Substitutions in a nanobody against a DUF695 domain-containing protein

The target, a DUF695 domain-containing protein: MSVLDRNVIDFGHEDDDKVTLCISDHIPWDSEILRAHLEVLQDKVNDYLDYIASGQIYEDFGGNGKTPNIKIIFCHKPTKEVEFFLNKIKETVINNEYTFEWIYRPV

The starting nanobody, numbered sequentially along its chain: QLQLVESGGGLVQAGGSMRLSCAASGSISNNVMGWHRQAPGKQRELVAAIYGDLLYYDDSVKGRFTISRDNTKNTVYLQMNSLKVEDTAVYYCARREREPGFGRLYWGQGTQVTVSS

The predicted pose of the binder on its target:
Amino acid sequence: MSVLDRNVIDFGHEDDDKVTLCISDHIPWDSEILRAHLEVLQDKVNDYLDYIASGQIYEDFGGNGKTPNIKIIFCHKPTKEVEFFLNKIKETVINNEYTFEWIYRPV
Amino acid sequence: QLQLVESGGGLVQAGGSMRLSCAASGSISNNVMGWHRQAPGKQRELVAAIYGDLLYYDDSVKGRFTISRDNTKNTVYLQMNSLKVEDTAVYYCARREREPGFGRLYWGQGTQVTVSS
């Protein structure tokens, strides 16, 4: 499962105080497709926010009452330009009373 | 500016029924709508949600509560039957807007539901 798969949660897990939903992004950072890549990522994050708001997160993972957390796992290290976009996502997710993080995990 | 106004809360005896309403100032047809509750000393929790044909109910309310909506009135309802003392909480309507960019989550002011034994 990956950022390209609309309408699916790539994977998730429950912690003591949070329920974390993960997005797996394997797409290289290429300036020729950067805008399209970021749009796909935005759509995936919005799908996750809808998944949380609709209660499907709790059907699948339990943890109603815990804070939802969205985590993006990148195979390719985000550039500064991408990090600016990620900070915009973080502000939006926090405004929905959820938490947001990302990590770089080379394969 | 989107506004959500809850109504219909109050005091009810255990085993009784109550209907909550949430009137939105704009269209809700393409939004996720939900009812949350927060009991004293507890975290806010999702009680029920509706998104198109997709429905969610927390296990503690399944079979007793029904969420519904009227898109022509931009209103979401929570019909609560067989009420228990444990259902006592402030009930909040929530709306997730999906339109441009990243969607926002909007909350109503809340309405108190008190179930007495």
């Amino acid at each position: 499962m990956s950022v390209l798969d609309r309408n699916v949660i790539d994977f998730g897990h429950e912690d003591d105080d949070k329920v974390t939903l993960c997005i797996s992004d394997h797409i290289p950072w290429d300036s020729e497709i950067l805008r399209a890549h970021l749009e796909v990522l935005q759509d995936k994050v919005n799908d996750y926010l809808d998944y949380i708001a609709s209660g499907q997160i709790y059907e699948d993972f339990g943890g109603n009452g815990k804070t939802p957390n969205i985590k993006i796992i990148f195979c390719h290290k985000p550039t500064k330009e991408v990090e600016f976009f990620l900070n915009k996502i973080k502000e939006t997710v926090i405004n929905n009373e959820y938490t947001f993080e990302w990590i770089y995990r080379p394969v | 500016q989107l506004q959500l106004v809850e109504s219909g809360g109050g005091l009810v005896q255990a085993g009784g029924s109550m209907r909550l309403s949430c009137a939105a100032s704009g269209s809700i047809s393409n939004n996720v709508m939900g009812w949350h509750r927060q009991a004293p000393g507890k975290q806010r929790e999702l009680v029920a949600a509706i998104y198109g044909d997709l429905l969610y109910y927390d296990d503690s309310v399944k079979g007793r509560f029904t969420i519904s909506r009227d898109n022509t009135k931009n209103t979401v309802y929570l019909q609560m039957n067989s009420l228990k003392v444990e259902d006592t909480a402030v009930y909040y309507c929530a709306r997730r807007e999906r339109e441009p960019g990243f969607g926002r989550l909007y909350w109503g002011q809340g309405t108190q539901v008190t179930v007495s034994s």

All structures and effects on binding described here are computed predictions, not laboratory measurements.

1. Binder Arg98, in CDR3, forms salt bridges with target Asp47 and Asp50 and rests against Asn46. Does R98N bind more tightly or more loosely than the starting design? Far more loosely, the prediction says. The mutant has no reliable placement, probably because a short, neutral asparagine cannot pair with that acidic patch. The start remains the working design.

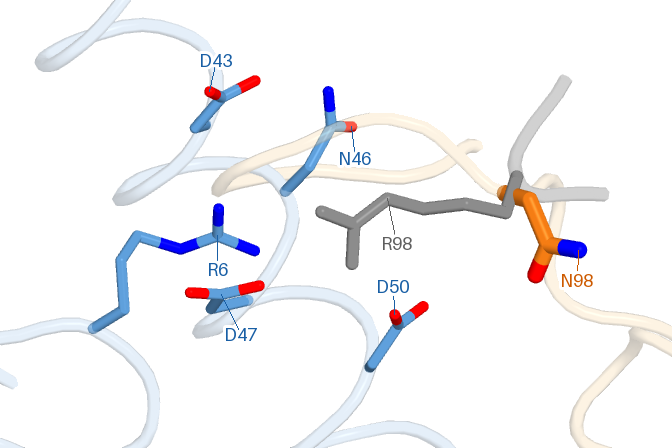
R98N overlaid on the earlier pose near target Asn46, Asp47 and Asp50, with the old side chain gray, the new one orange and target residues blue. Only one of the repeated predictions is pictured each time, with dashes for its possible hydrogen bonds; the discussion ignores those that don't recur across predictions.

2. Which way does binding move with D58Y, which replaces a CDR2 aspartate hydrogen-bonded to target Asn64? Upward, as modelled. The tyrosine lies against Asn64, and its broad ring may offer more here than the hydrogen bond does. D58Y joins the working design.

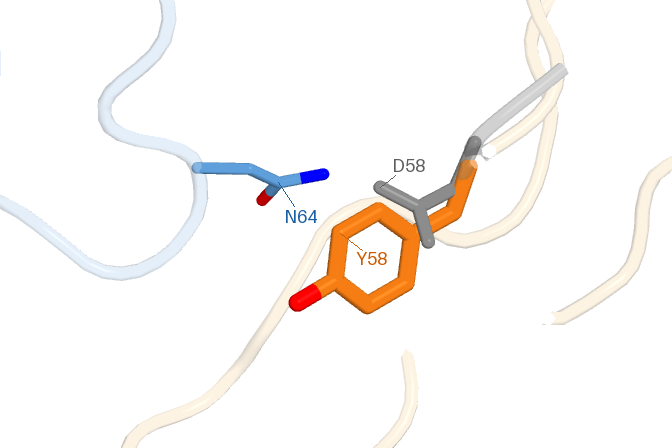
D58Y beside target Asn64.

3. Binder Leu55 grazes target Gln56, binder Tyr58 meets target Asn64, and binder Phe102 nestles among target Gln42, Val45, Asn46, Ile89 and Thr92. Is binding increased, decreased or unchanged by L55T+Y58D+F102L? Predicted binding is decreased, so the mutant is set aside. Thr55 makes no lasting contact, Asp58 restores the hydrogen bond, and Leu102 keeps the same neighbors and adds target Leu49. Undoing D58Y may contribute, but no substitution is isolated.

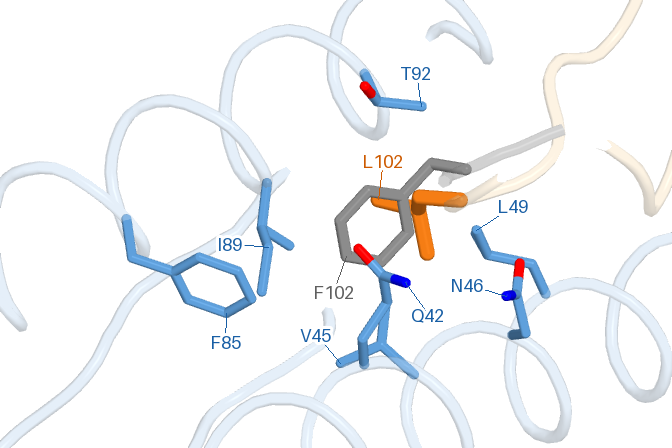
F102L among target Gln42, Val45, Leu49, Ile89 and Thr92.

4. Binder Ala49 touches target Ser54. Binder Tyr56 covers target Gly55, Tyr58 and Glu59 and hydrogen-bonds to Asn64, while binder Tyr57 brushes target Glu59. Does binding go down with A49K+Y56R+Y57K? Yes, it is predicted to drop sharply, and the working design stands. No dependable pose emerges. Crowding at the alanine's site and loss of the Tyr56 ring are both plausible causes.

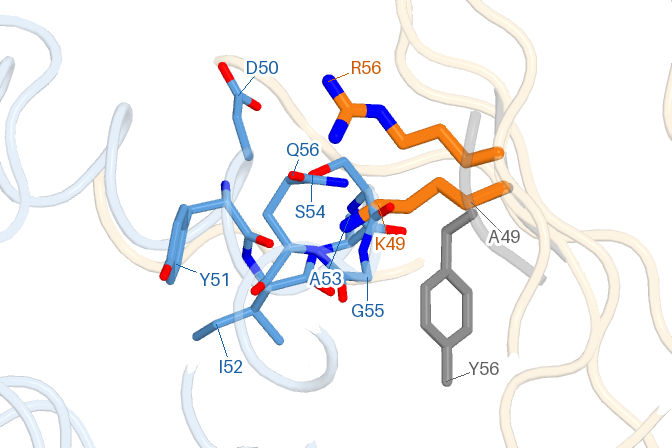
Y56R and A49K overlaid on the earlier pose near target Ser54, Gly55 and Gln56.

5. Binder Arg96 lies along target Leu49, Asp50 and Ala53, with a salt bridge to Asp50 and a hydrogen bond to Asn46. Binder Phe102 occupies the patch around target Val45 and Ile89, and binder Arg104 skims target Asn96. Is R96L+F102L+R104I tighter or looser than the working design? Tighter, by prediction, and all three substitutions are carried forward. Leu96 keeps the packing without the polar bonds, Leu102 reaches target Leu49, and Ile104 lightly touches target Thr92 and Asn96. Binder Gly103 gains a backbone hydrogen bond to target Asn96, while binder Trp107 loses its hold on target Glu97. Leucines may suit this largely nonpolar helical surface, though the credit cannot be divided.

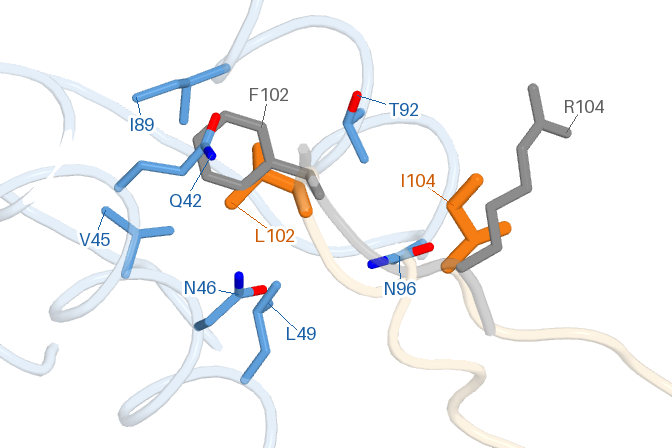
F102L and R104I near target Val45, Leu49, Ile89, Thr92 and Asn96.

6. Binder Tyr51 rests on target Ser54 and binder Leu54 on target Gln56, while binder Glu97 has no steady partner. In which direction does Y51K+L54K+E97H shift binding? Downward in the prediction, so it is not kept. Lys51 forms a salt bridge with target Asp50, Lys54 hydrogen-bonds to target Gln56, and His97 stays free. However, binder Arg98 loses its bridge to Asp50 and binder Gly103 its bond to target Asn96, which may outweigh the gains.

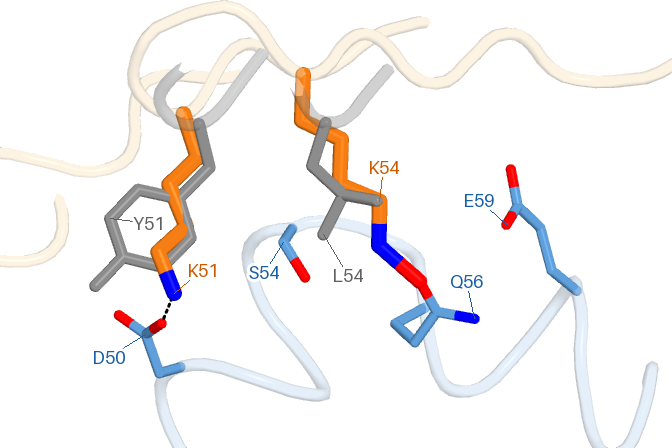
Y51K and L54K near target Asp50, Ser54 and Gln56.

7. Does Y58D alone, removing the binder ring that leans on target Asn64, increase binding, decrease it or leave it unchanged? Computed binding is essentially unchanged, and the working design keeps Tyr58. The aspartate hydrogen-bonds to Asn64 again. The tyrosine's earlier advantage therefore seems to depend on the rest of the binder.

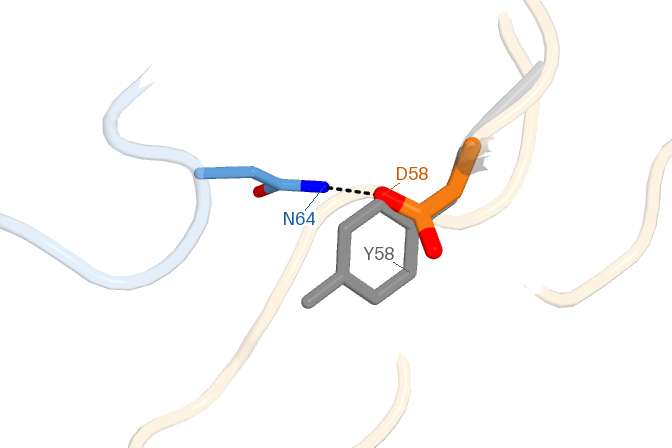
Y58D beside target Asn64.

8. Binder Asn30, in CDR1, makes no consistent contact with the target. Does binding fall with N30D? No, it is expected to hold steady, and Asn30 stays. The aspartate finds no partner either, which probably explains why the added charge matters little.

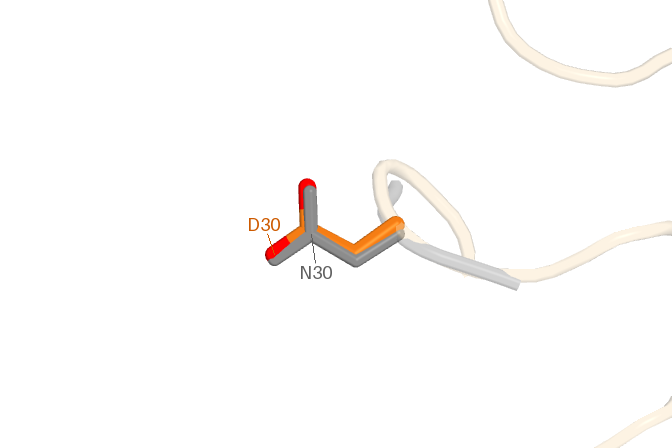
N30D, with no target residue close enough to draw.

9. Binder Tyr56 spans target Gly55, Tyr58 and Glu59, and both it and binder Tyr58 engage target Asn64. The backbone of binder Gly101 hydrogen-bonds to target Asn46. Does Y56I+Y58L+G101S tighten or loosen binding? It loosens predicted binding greatly and is discarded. The mutant finds no convincing pose. Losing the tyrosines, particularly Tyr56, may be responsible, though serine could also constrain the CDR3 loop.

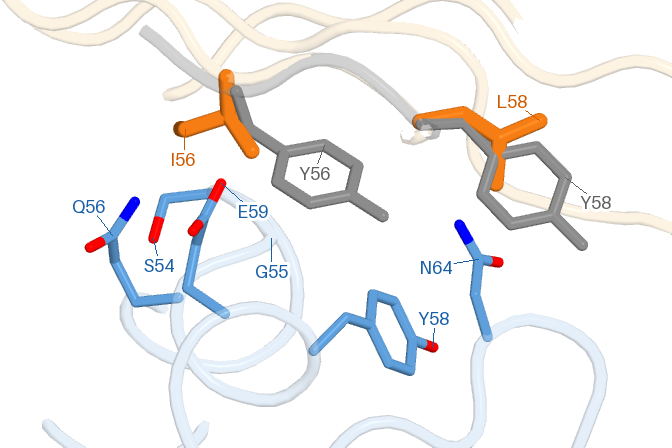
Y56I and Y58L overlaid on the earlier pose near target Gly55, Tyr58, Glu59 and Asn64.

10. Where does binding go with L54H+Y56N+G101S, which alters the leucine on target Gln56, the tyrosine across target Gly55, Tyr58 and Glu59, and the glycine bonded to target Asn46? Steeply downward, as computed, leaving the working design in place. His54 loses contact, Asn56 hydrogen-bonds to target Gln56 and the Ser54 backbone, and Ser101 preserves the glycine's bond. Binder Leu46 now touches target Gly55, and target Glu59 pairs with binder Lys62 but also nears the like-charged binder Asp59. The new polar bonds may be a poor exchange for aromatic packing.

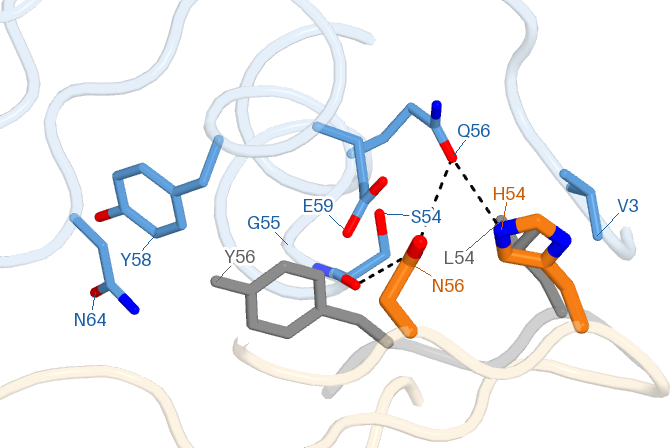
Y56N and L54H near target Ser54, Gly55, Gln56 and Glu59.

11. Binder Glu97 has no stable contact with the target. Is binding raised, lowered or unchanged by E97H alone? About unchanged in the model, so Glu97 is retained. The histidine is equally unengaged, suggesting that it does not by itself account for the decline in mutant 6.

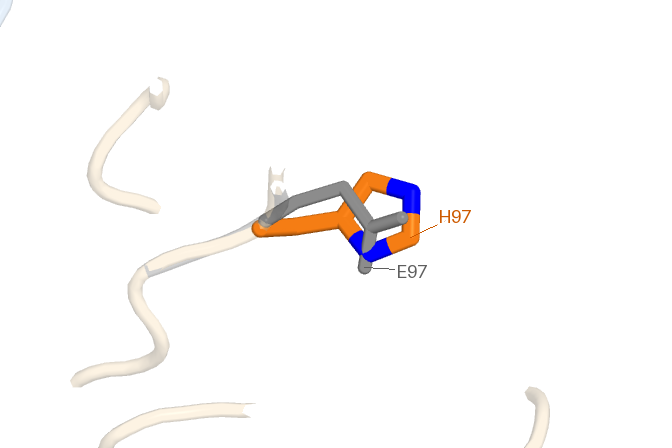
E97H, with no target residue near enough to show.

12. Binder Tyr51 touches target Ser54, binder Tyr56 bonds to target Asn64 while covering Gly55, Tyr58 and Glu59, and binder Leu96 sits on target Leu49, Asp50 and Ala53. Does Y51H+Y56F+L96D weaken binding? Yes, predicted binding plunges, and the mutant is dropped. No trustworthy pose is found. Asp96 would bring a negative charge beside target Asp50, and Phe56 lacks the hydrogen-bonding hydroxyl, but neither explanation is tested separately.

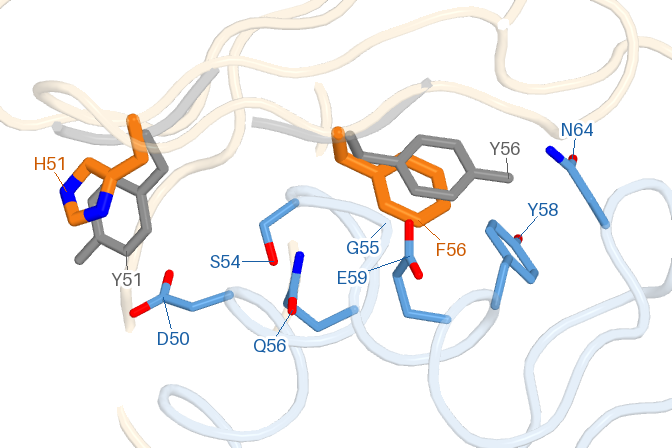
Y56F and Y51H overlaid on the earlier pose near target Ser54, Tyr58 and Asn64.

13. Binder Leu55 just reaches target Gln56, and binder Ile104 just reaches target Thr92 and Asn96, whereas binder Tyr56 engages target Gly55, Tyr58, Glu59 and Asn64. Does L55F+Y56S+I104V hold more tightly or more loosely? More loosely, by prediction, so it is not adopted. Phe55 and Val104 remain marginal. Ser56 touches target Gly55 and Glu59 and bonds to the Ser54 backbone, but misses target Tyr58 and Asn64. Binder Leu46 also loses its backbone bond to Asn64. A new salt bridge from binder Lys62 to target Glu59 apparently cannot compensate.

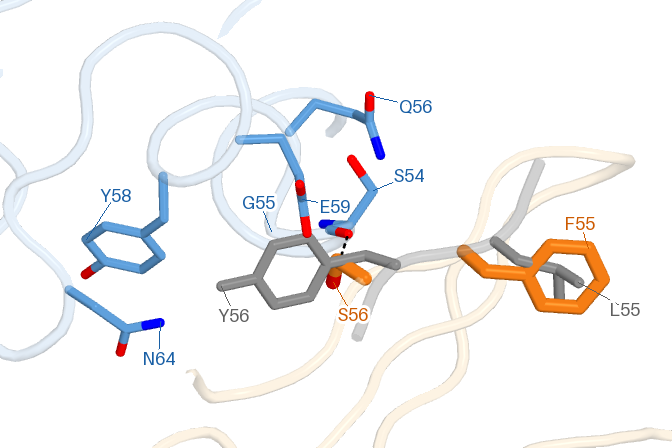
Y56S and L55F near target Ser54, Gly55, Gln56 and Glu59.

14. Which way does Y51K alone move binding, given that the tyrosine rests on target Ser54? Neither way appreciably, as modelled, and Tyr51 stays. The lysine keeps that contact and adds a salt bridge to target Asp50, perhaps only offsetting the lost ring. With mutant 11, this points to L54K, or the combination, as the trouble in mutant 6.

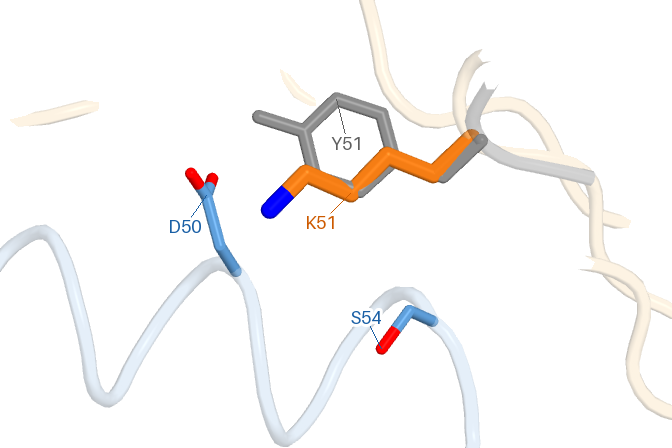
Y51K beside target Asp50 and Ser54.

15. Binder Tyr56 lies over target Gly55, Tyr58 and Glu59 and hydrogen-bonds to Asn64. Is binding increased, decreased or unchanged by Y56H? Greatly decreased in the prediction, so the tyrosine remains. Histidine still touches target Gly55 and Glu59 and hydrogen-bonds to the latter, but loses target Tyr58 and Asn64. This lone substitution suggests that the site needs tyrosine's reach, which a smaller ring cannot supply.

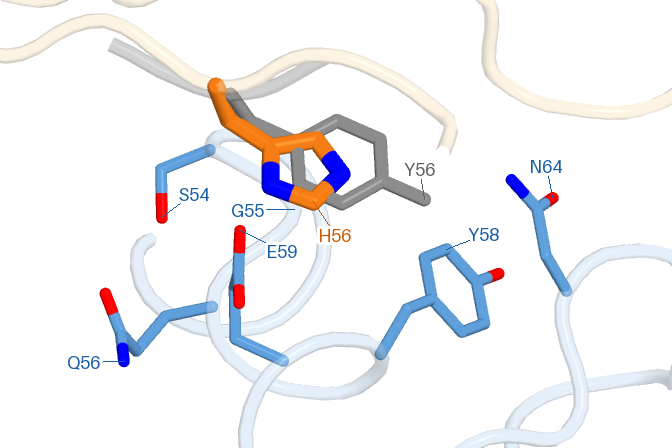
Y56H near target Gly55, Tyr58, Glu59 and Asn64.

16. Binder Leu54 contacts target Gln56, and binder Arg98 bridges target Asp47 and Asp50, close to the like-charged target Arg6. Binder Leu105 lies against target Asn96 and Tyr98, with a backbone bond to the former. Does binding go down with L54Y+R98Q+L105Y? Yes, computed binding falls a long way, and the mutant is not kept. Its position on the target is uncertain. Losing the arginine's charge is a likely cause, as with R98N, although the bulky tyrosines may contribute.

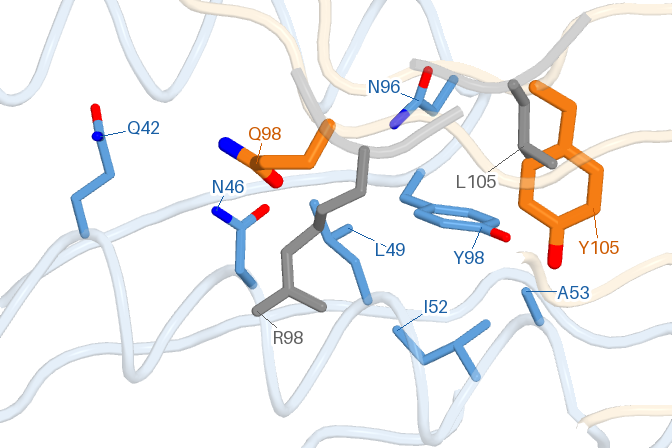
R98Q and L105Y overlaid on the earlier pose near target Asn46, Leu49, Asn96 and Tyr98.

The best design overall carries D58Y+R96L+F102L+R104I. It is predicted to bind far better than the start, with moderate confidence in the modelled interface.

Its sequence: QLQLVESGGGLVQAGGSMRLSCAASGSISNNVMGWHRQAPGKQRELVAAIYGDLLYYYDSVKGRFTISRDNTKNTVYLQMNSLKVEDTAVYYCARLEREPGLGILYWGQGTQVTVSS

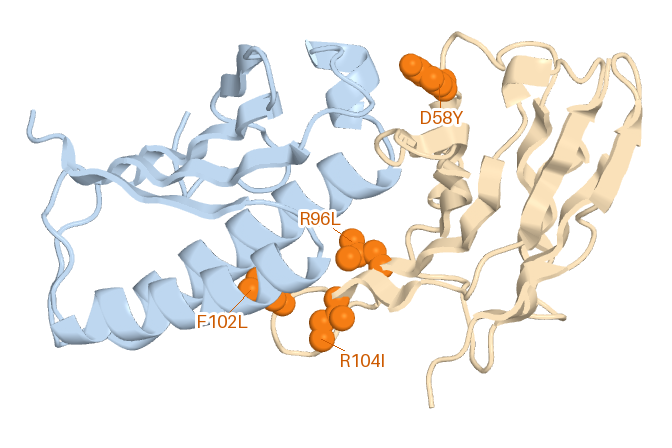
The final complex, with the target pale blue, the binder pale orange and side chains that differ from the start as orange spheres.

The predictions favor a binder with arginine at 98, facing target Asp47 and Asp50, and tyrosine at 56, reaching target Tyr58 and Asn64. They favor Leu96, Leu102 and Ile104 as a set, with the leucines on the target's helical surface around Val45, Leu49, Ala53 and Ile89. In the best design, the backbones of binder Gly101, Gly103 and Leu105 fasten CDR3 to target Asn46 and Asn96. Binder position 58 accepts tyrosine or aspartate, 51 accepts tyrosine or lysine, and 30 and 97 tolerate the substitutions tried. The predictions argue against neutralizing Arg98 or shrinking Tyr56 and, less certainly, against an acid at binder position 96 or new polar bonds bought at the cost of existing contacts.